Nanobody variants against a DUF4440 domain-containing protein

The target was a DUF4440 domain-containing protein from Actinomycetes.

Target sequence: MTTPSTSRDAHRPAGSAEDRAAVWSALLDIYAGFTAGDRERIDRRIHPEATIWDSAAPELLFGRADLDRIRAERPVGPDAPVVTGIHASDEVIDIWDDTALARYSLRVDFAPAADGTVQPSEHIRNTAVARRFPEGWLVVHNHEDVLA

Starting nanobody (numbered sequentially, not by an antibody scheme): EVQLVESGGGVVQPGGSLRLSCAASGFTFSSYGMSWVRQAPGKGPEWVSSISENGSFTLYADSVKGRFTISRDNSKNTLYLQMNSLRPEDTALYYCARDSGRVSVYGMGPYFDHSSQGTLVTVSS

Structure prediction before any mutation:
């Protein structure tokens, strides 16, 4: 019988440090892709049939088709609203064979509104599931829970 | 509850003009940014234009800049799109959408949480 976890470093099914780093790198590539406007960098880390509870969407998003739809609806060009930073931290990653569970914090920073109003950062708790495929770890689910 | 009902579509000749309207109800219209989106036959959606809550900030897709004008009348809960110098490639189903005020990381930008059903604009000779 194992003792219940009481800290970030308590016993959990950790997997190798190399695998945990690979899972984290895949997640960080998504946010780096967002910052760079690089759709391919995002999409190569997401399984084409992945499901997402996106913080902005009231419904569960299904796969590449839903992501492509909402991307096509967004403003484009030099005057589009700007996220100035996106920062993932405080990761806790557990691995069962070829399945990883990652929990982490995300902070999204914004440019001031067009009228100069300061836009407060969003703070999000993320739960992501990734699985190992021949091409590497891919996200199969992410749930974004926006803190008040 | 949230309802967006558009009107003003139709058939016009190239170079013609149309004005689309989108009547909003079921929410505080003046608290939300609004957008027009179009979908040509057999294609995915394409963002056209956005306007801020008070109308002071507007954005346009490069393909419509200088030809289309977005506006809103918050006293009438109505969004407008004036479309001038219409071209055959503007043929599409046009719908209005409410900006959620949130950014979707996976969607790479703003997310529209409600949309109207759309009104058909056909530009042909």

All structures and binding outcomes here were computed, and none was checked by experiment.

1. The short version for R102Q, M108L and Y111W: likely worse binding than the start. In the nanobody, R102 had formed a salt bridge with target E122, M108 had rested against target F34, G37, R39 and I42, and Y111 had covered target A56 to P58 and I70. The mutant could not be placed reliably, so no single swap could be blamed. The start remained the working design.

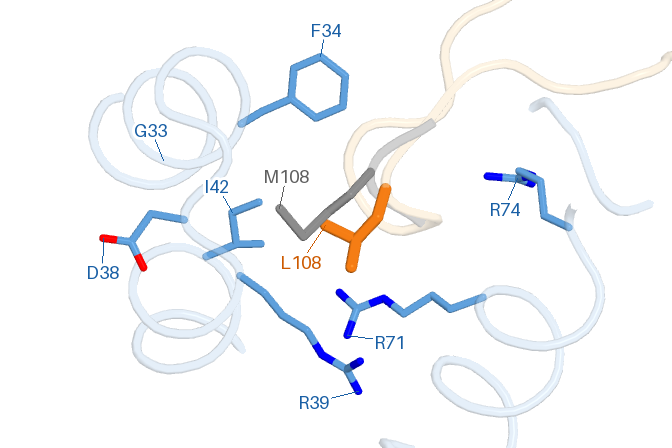
M108L beside target F34, R39, I42 and R74, with the old side chain gray, the new one orange and target residues blue. Throughout, dashed lines are the polar contacts of just the one model drawn; the text follows the consensus of the predictions, so the two can differ.

2. In the modelled complex, the R102I, V105Y, G107R mutant bound less favorably than the working design. V105 had sat against target Y31 and F34, while G107 had only grazed target D54, I70, R71 and R74. Two much larger side chains may have crowded the loop, but there was no trustworthy pose to confirm that.

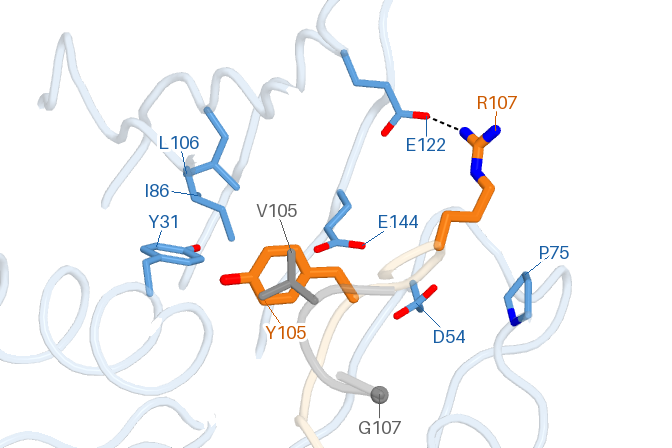
V105Y and G107R with target Y31, D54, P75 and I86.

3. Between the working design and the F57E mutant, the better predicted binder was the mutant. F57 had leaned on target D79, whereas the glutamate made no consistent contact. An aromatic ring is a poor partner for a carboxylate, so little may have been lost, though the contacts did not explain the gain. F57E was carried forward.

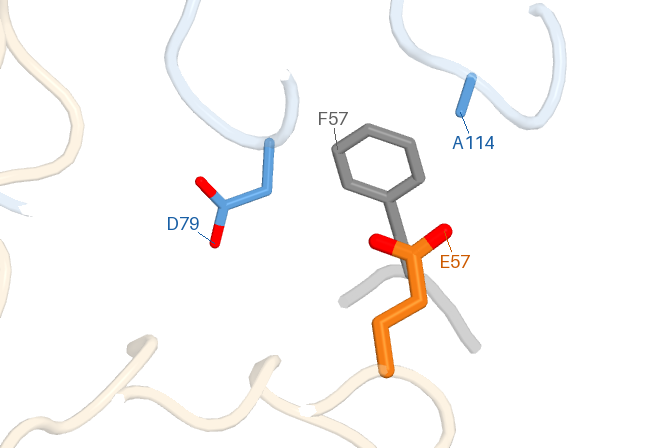
F57E with target D79 and A114.

4. Once S50D and E53R were made, binding was likely to be better. S50 had hardly reached the target, and D50 settled against target G77. Position 53 went from no stable contact to packing and a backbone hydrogen bond with target D79, and binder R102 picked up target S55. Replacing a negative charge with a positive one beside an aspartate plausibly helped, although neither swap was tested alone. Both joined the working design.

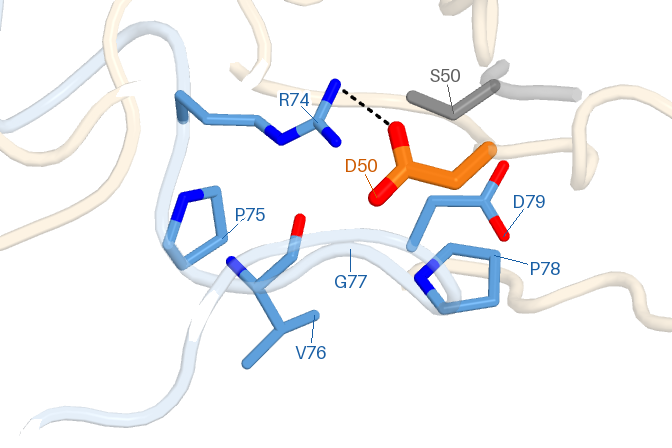
S50D beside the target loop from R74 to D79.

5. The S104Y mutant probably bound far worse. S104 had hydrogen bonded to target D54, and with tyrosine there, no dependable pose emerged. Tyrosine also has a hydroxyl but holds it much farther from the backbone, which suggested that this spot needed a small donor.

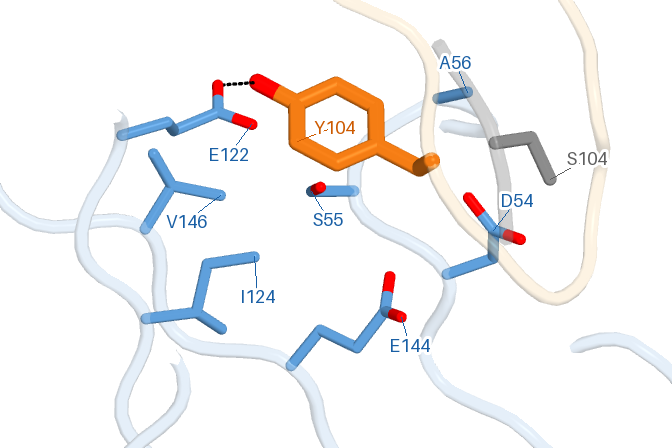
S104Y with target D54, S55, A56 and E144.

6. With D50S, E57I and Y106I, predicted binding weakened. Y106 had lain against target I30, I46 and I52 and hydrogen bonded to target N142. Isoleucine reached target L67 but gave up that bond and the packing on target I30 and I52. S50 traded contact with target G77 for a hydrogen bond to the target V76 backbone, and I57 touched target P78, as E57 by then did. Losing the ring was a plausible cause, though hydrogen bonds from binder Y95 and R102 also disappeared.

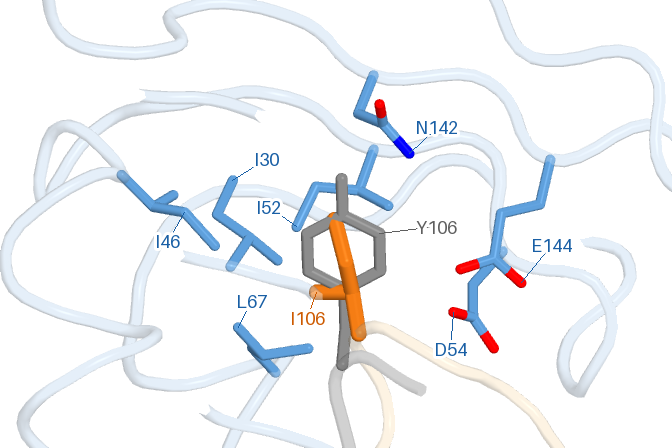
Y106I among target I30, I46, I52, L67 and N142.

7. The short version for V105M, G107L and P110G: likely better binding. M105 kept target Y31 and F34 and extended to target I86 and V108, while L107 added hydrophobic contact with target L67 and I70. G110 lost the proline's contact with target A80 but may have let the loop relax. The credit could not be divided, and all three entered the working design.

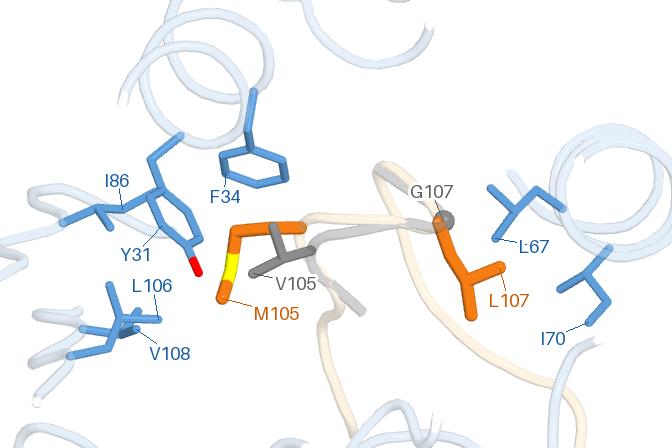
V105M and G107L with target Y31, F34, L67, I70, I86 and V108.

8. In the computed complex, the G33R, R102Y mutant bound far less favorably than the working design. Binder R33 gained contact with target D79 and A80, but binder R53 stopped packing on that aspartate. Y102 lay against target E122 and V146, without the arginine's salt bridge to target E122 or hydrogen bond to target S55. The new packing apparently did not make up for those losses.

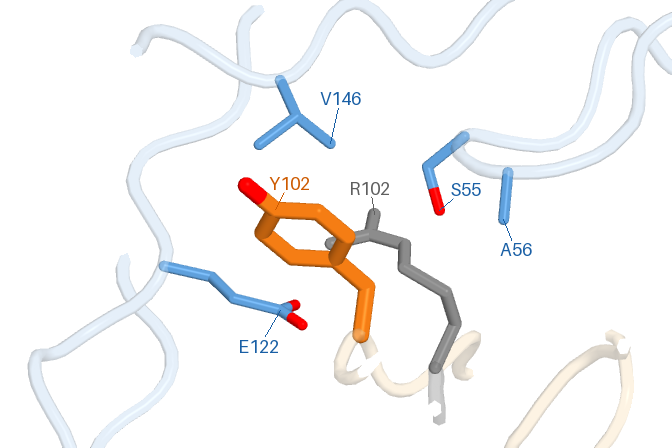
R102Y with target S55, A56, E122 and V146.

9. Between the working design and the S104I, F112K mutant, the predictions favored the working design by a wide margin. Isoleucine removed the hydroxyl that had bonded to target D54, and lysine replaced a ring that had rested on target E73 and R74. The pose was uncertain, but the result agreed with S104Y in suggesting a need for serine at binder position 104.

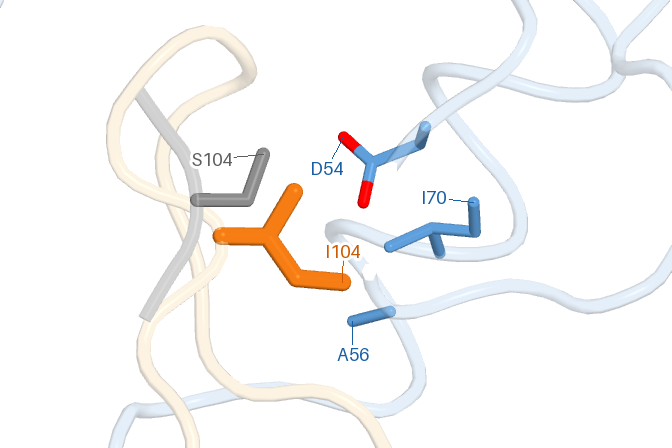
S104I with target D54, A56 and I70.

10. Once I51L, R53F and Y111W were made, binding was likely to be much poorer. Binder position 51 only brushed target P78 either way. F53 kept the backbone hydrogen bond to target D79 but lost the salt bridge and packing, and binder D50 came off target G77. W111 touched more than the tyrosine had, adding target E59 and R74, so a broader footprint there was no guarantee of a better design.

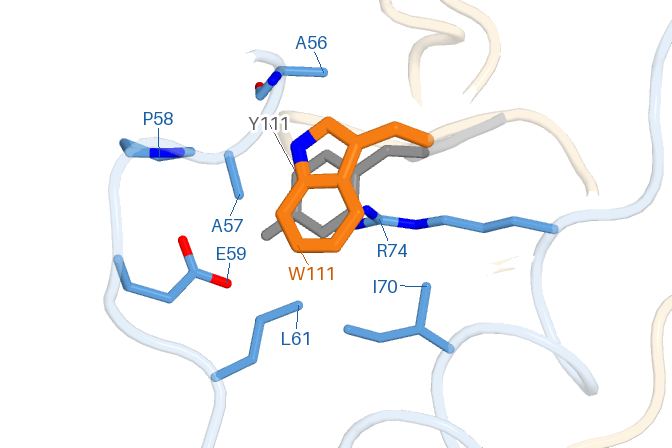
Y111W with target A56 to E59, I70 and R74.

11. The R102H, Y106N, L107M mutant probably bound far worse. It removed the arginine that had paired with target E122, the ring that had covered target I30, I46 and I52, and the leucine beside target L67 and I70. Asparagine seemed too small and polar to stand in for tyrosine, but without a credible pose that remained an inference.

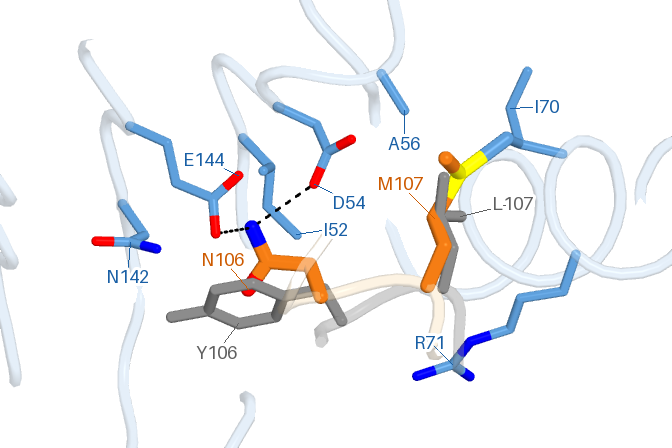
Y106N and L107M with target I52, D54, I70 and N142.

12. With E57F, V103M and M108H, predicted binding weakened sharply. E57 had touched target P78, V103 had met target F34 and P81, and M108 had lain along target G37, R39 and I42. The new contacts could not be assigned with confidence. E57F undid an earlier favorable swap, and a longer chain at 103 or a polar ring at 108 may have added to the cost.

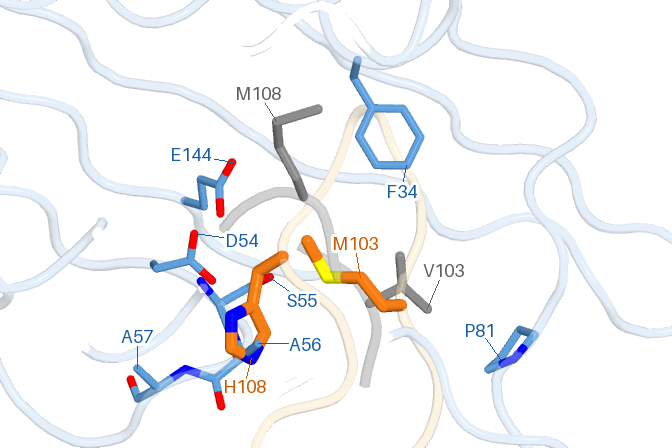
M108H and V103M, laid onto the working design's pose, with target F34, D54, A56 and P81.

13. The short version for S52Y, M108W and Y111R: likely much worse binding. Y52 reached beyond target P78 to D79, A114 and D115, and W108 added target F34, D38 and R71. R111 formed salt bridges with target E59 and E73 but let go of target A57 and P58. Binder D99 also ended up near target D79. That repulsion and the lost aromatic packing may have outweighed the additions.

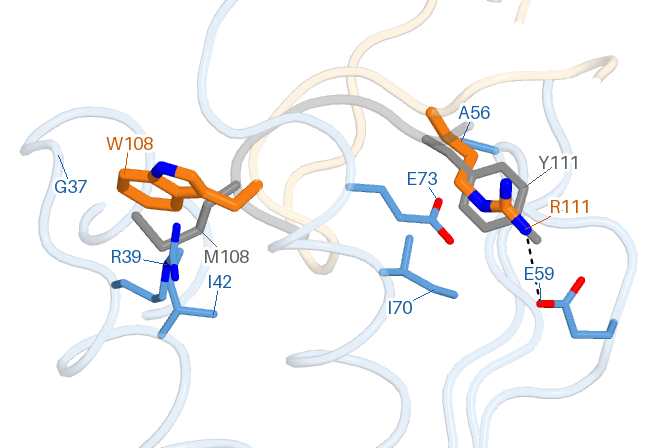
M108W and Y111R with target R39, I42, E59, I70 and E73.

14. In the modelled complex, the S35G, M105V, L107G mutant bound far more favorably than the working design. V105 drew back to target Y31 and F34, and G107 exchanged the leucine's packing for a backbone hydrogen bond to target R74. G35 lost the serine's faint contact with that arginine, as binder D50 lost its salt bridge to it and met target P75. The smaller residues may have let the nanobody seat better. All three were kept, leaving only P110G from mutant 7.

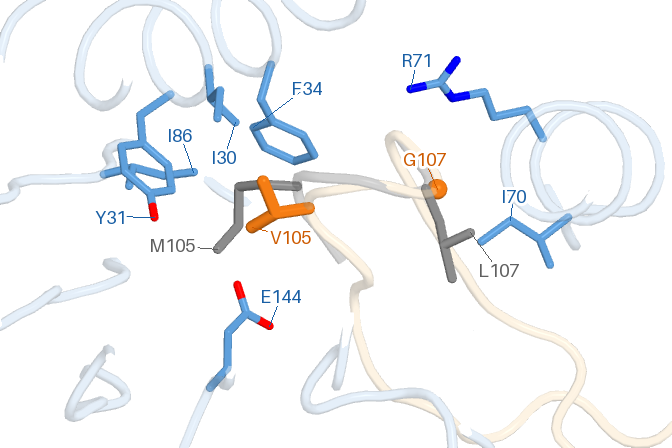
M105V and L107G with target Y31, F34, I70, R71 and I86.

15. Between the working design and the Y32R, G107D mutant, the working design was by far the better predicted binder. Binder position 32 stayed at the fringe, near target D79. D107 touched target I70, but it lost the backbone bond to target R74 and put a carboxylate close to target D54. Charge repulsion seemed the likeliest cause, and the backbone bond between binder W47 and target A72 went as well.

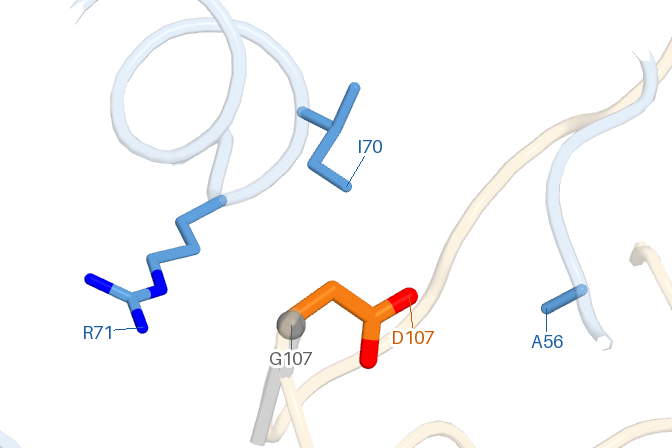
G107D with target A56, I70 and R71.

16. Once Y106F, G110I and F112Y were made, binding was expected to be much poorer. Y106 had hydrogen bonded to target N142, G110 had skimmed target R74 and P75, and F112 had covered target E73 to P75. A branched side chain at 110 could have strained the loop, but the mutant had no reliable placement to show which swap mattered.

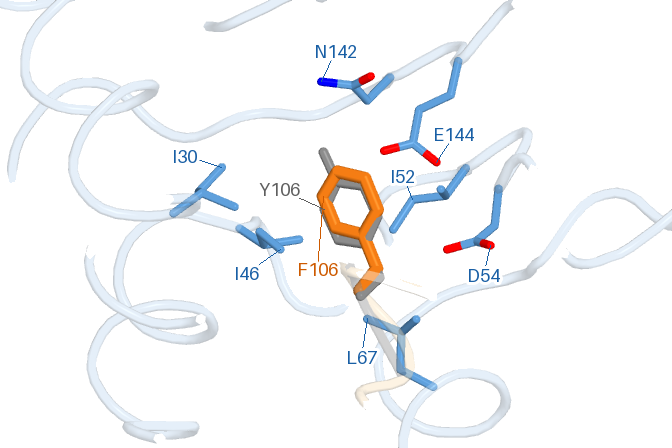
Y106F with target I30, I46, I52 and N142.

17. The D50S, E57T, M108W mutant probably bound far worse. D50 had hydrogen bonded to the backbone of target V76 and G77, whereas S50 only grazed target P78. T57 touched that proline just as E57 had. W108 spread onto target F34 and R71, but binder positions 107 and 108 both lost their backbone bonds to target R74, which suggested that the bulky ring had shifted the loop.

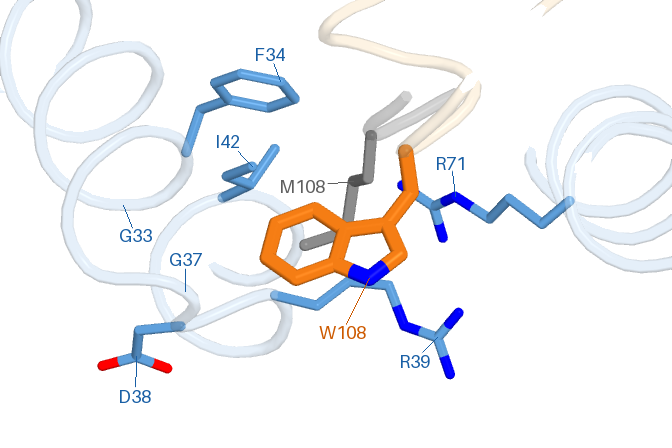
M108W with target F34, G37, D38, R39, I42 and R71.

18. With D50S and Y106F, predicted binding weakened greatly. F106 kept the packing on target I30, I46 and I52 but lost the hydrogen bond to target N142 and the backbone bond to target D54. S50 still bonded to target V76 but no longer held target P75 or G77. With the ring still in place, the lost polar contacts were a reasonable explanation, though the two swaps were not separated.

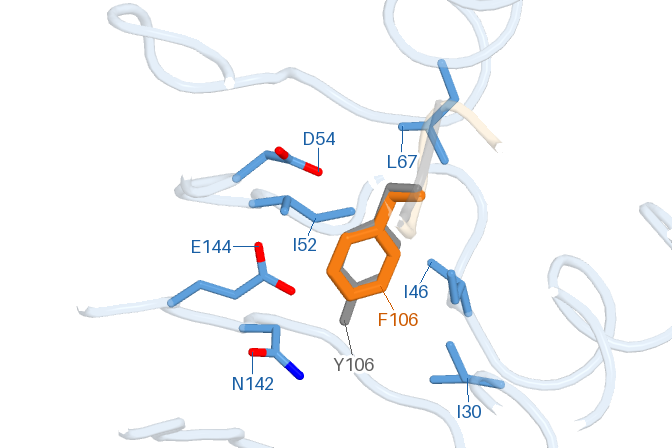
Y106F with target I30, I46, I52, D54 and N142.

The best design overall was mutant 14, which had a confidently modelled interface and was predicted to bind far better than the start. It carried S35G, S50D, E53R, F57E and P110G.

Final sequence: EVQLVESGGGVVQPGGSLRLSCAASGFTFSSYGMGWVRQAPGKGPEWVSDISRNGSETLYADSVKGRFTISRDNSKNTLYLQMNSLRPEDTALYYCARDSGRVSVYGMGGYFDHSSQGTLVTVSS

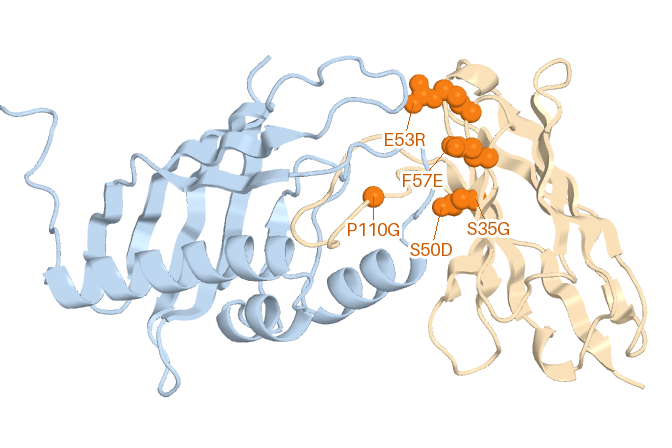
The whole final complex, with the target pale blue, the nanobody pale orange and the side chains that differ from the start as orange spheres.

For this target, the predictions favored a binder whose long loop combined hydrophobic packing with well-placed hydrogen bonds. That meant tyrosine at 106 for target I30, I46, I52 and N142, a small hydroxyl at 104 for target D54, and glycine at 107 with its backbone bonded to target R74. The best design also had valines at 103 and 105 against target F34, a flexible methionine at 108, glycine at 110, arginine at 102 by target S55, and aromatic rings at 111 and 112. Along the target loop from P75 to D79, the favored partners were aspartate at 50 for the backbone and arginine at 53 for the acidic side chain, with glutamate preferred over phenylalanine at 57.

The predictions disfavored bulk at 104, an acid at 107, tryptophan at 108 or 111, and the loss of binder D50, R53, R102 or Y106. Only F57E and S104Y were tested alone, so the other preferences were inferred from combined swaps.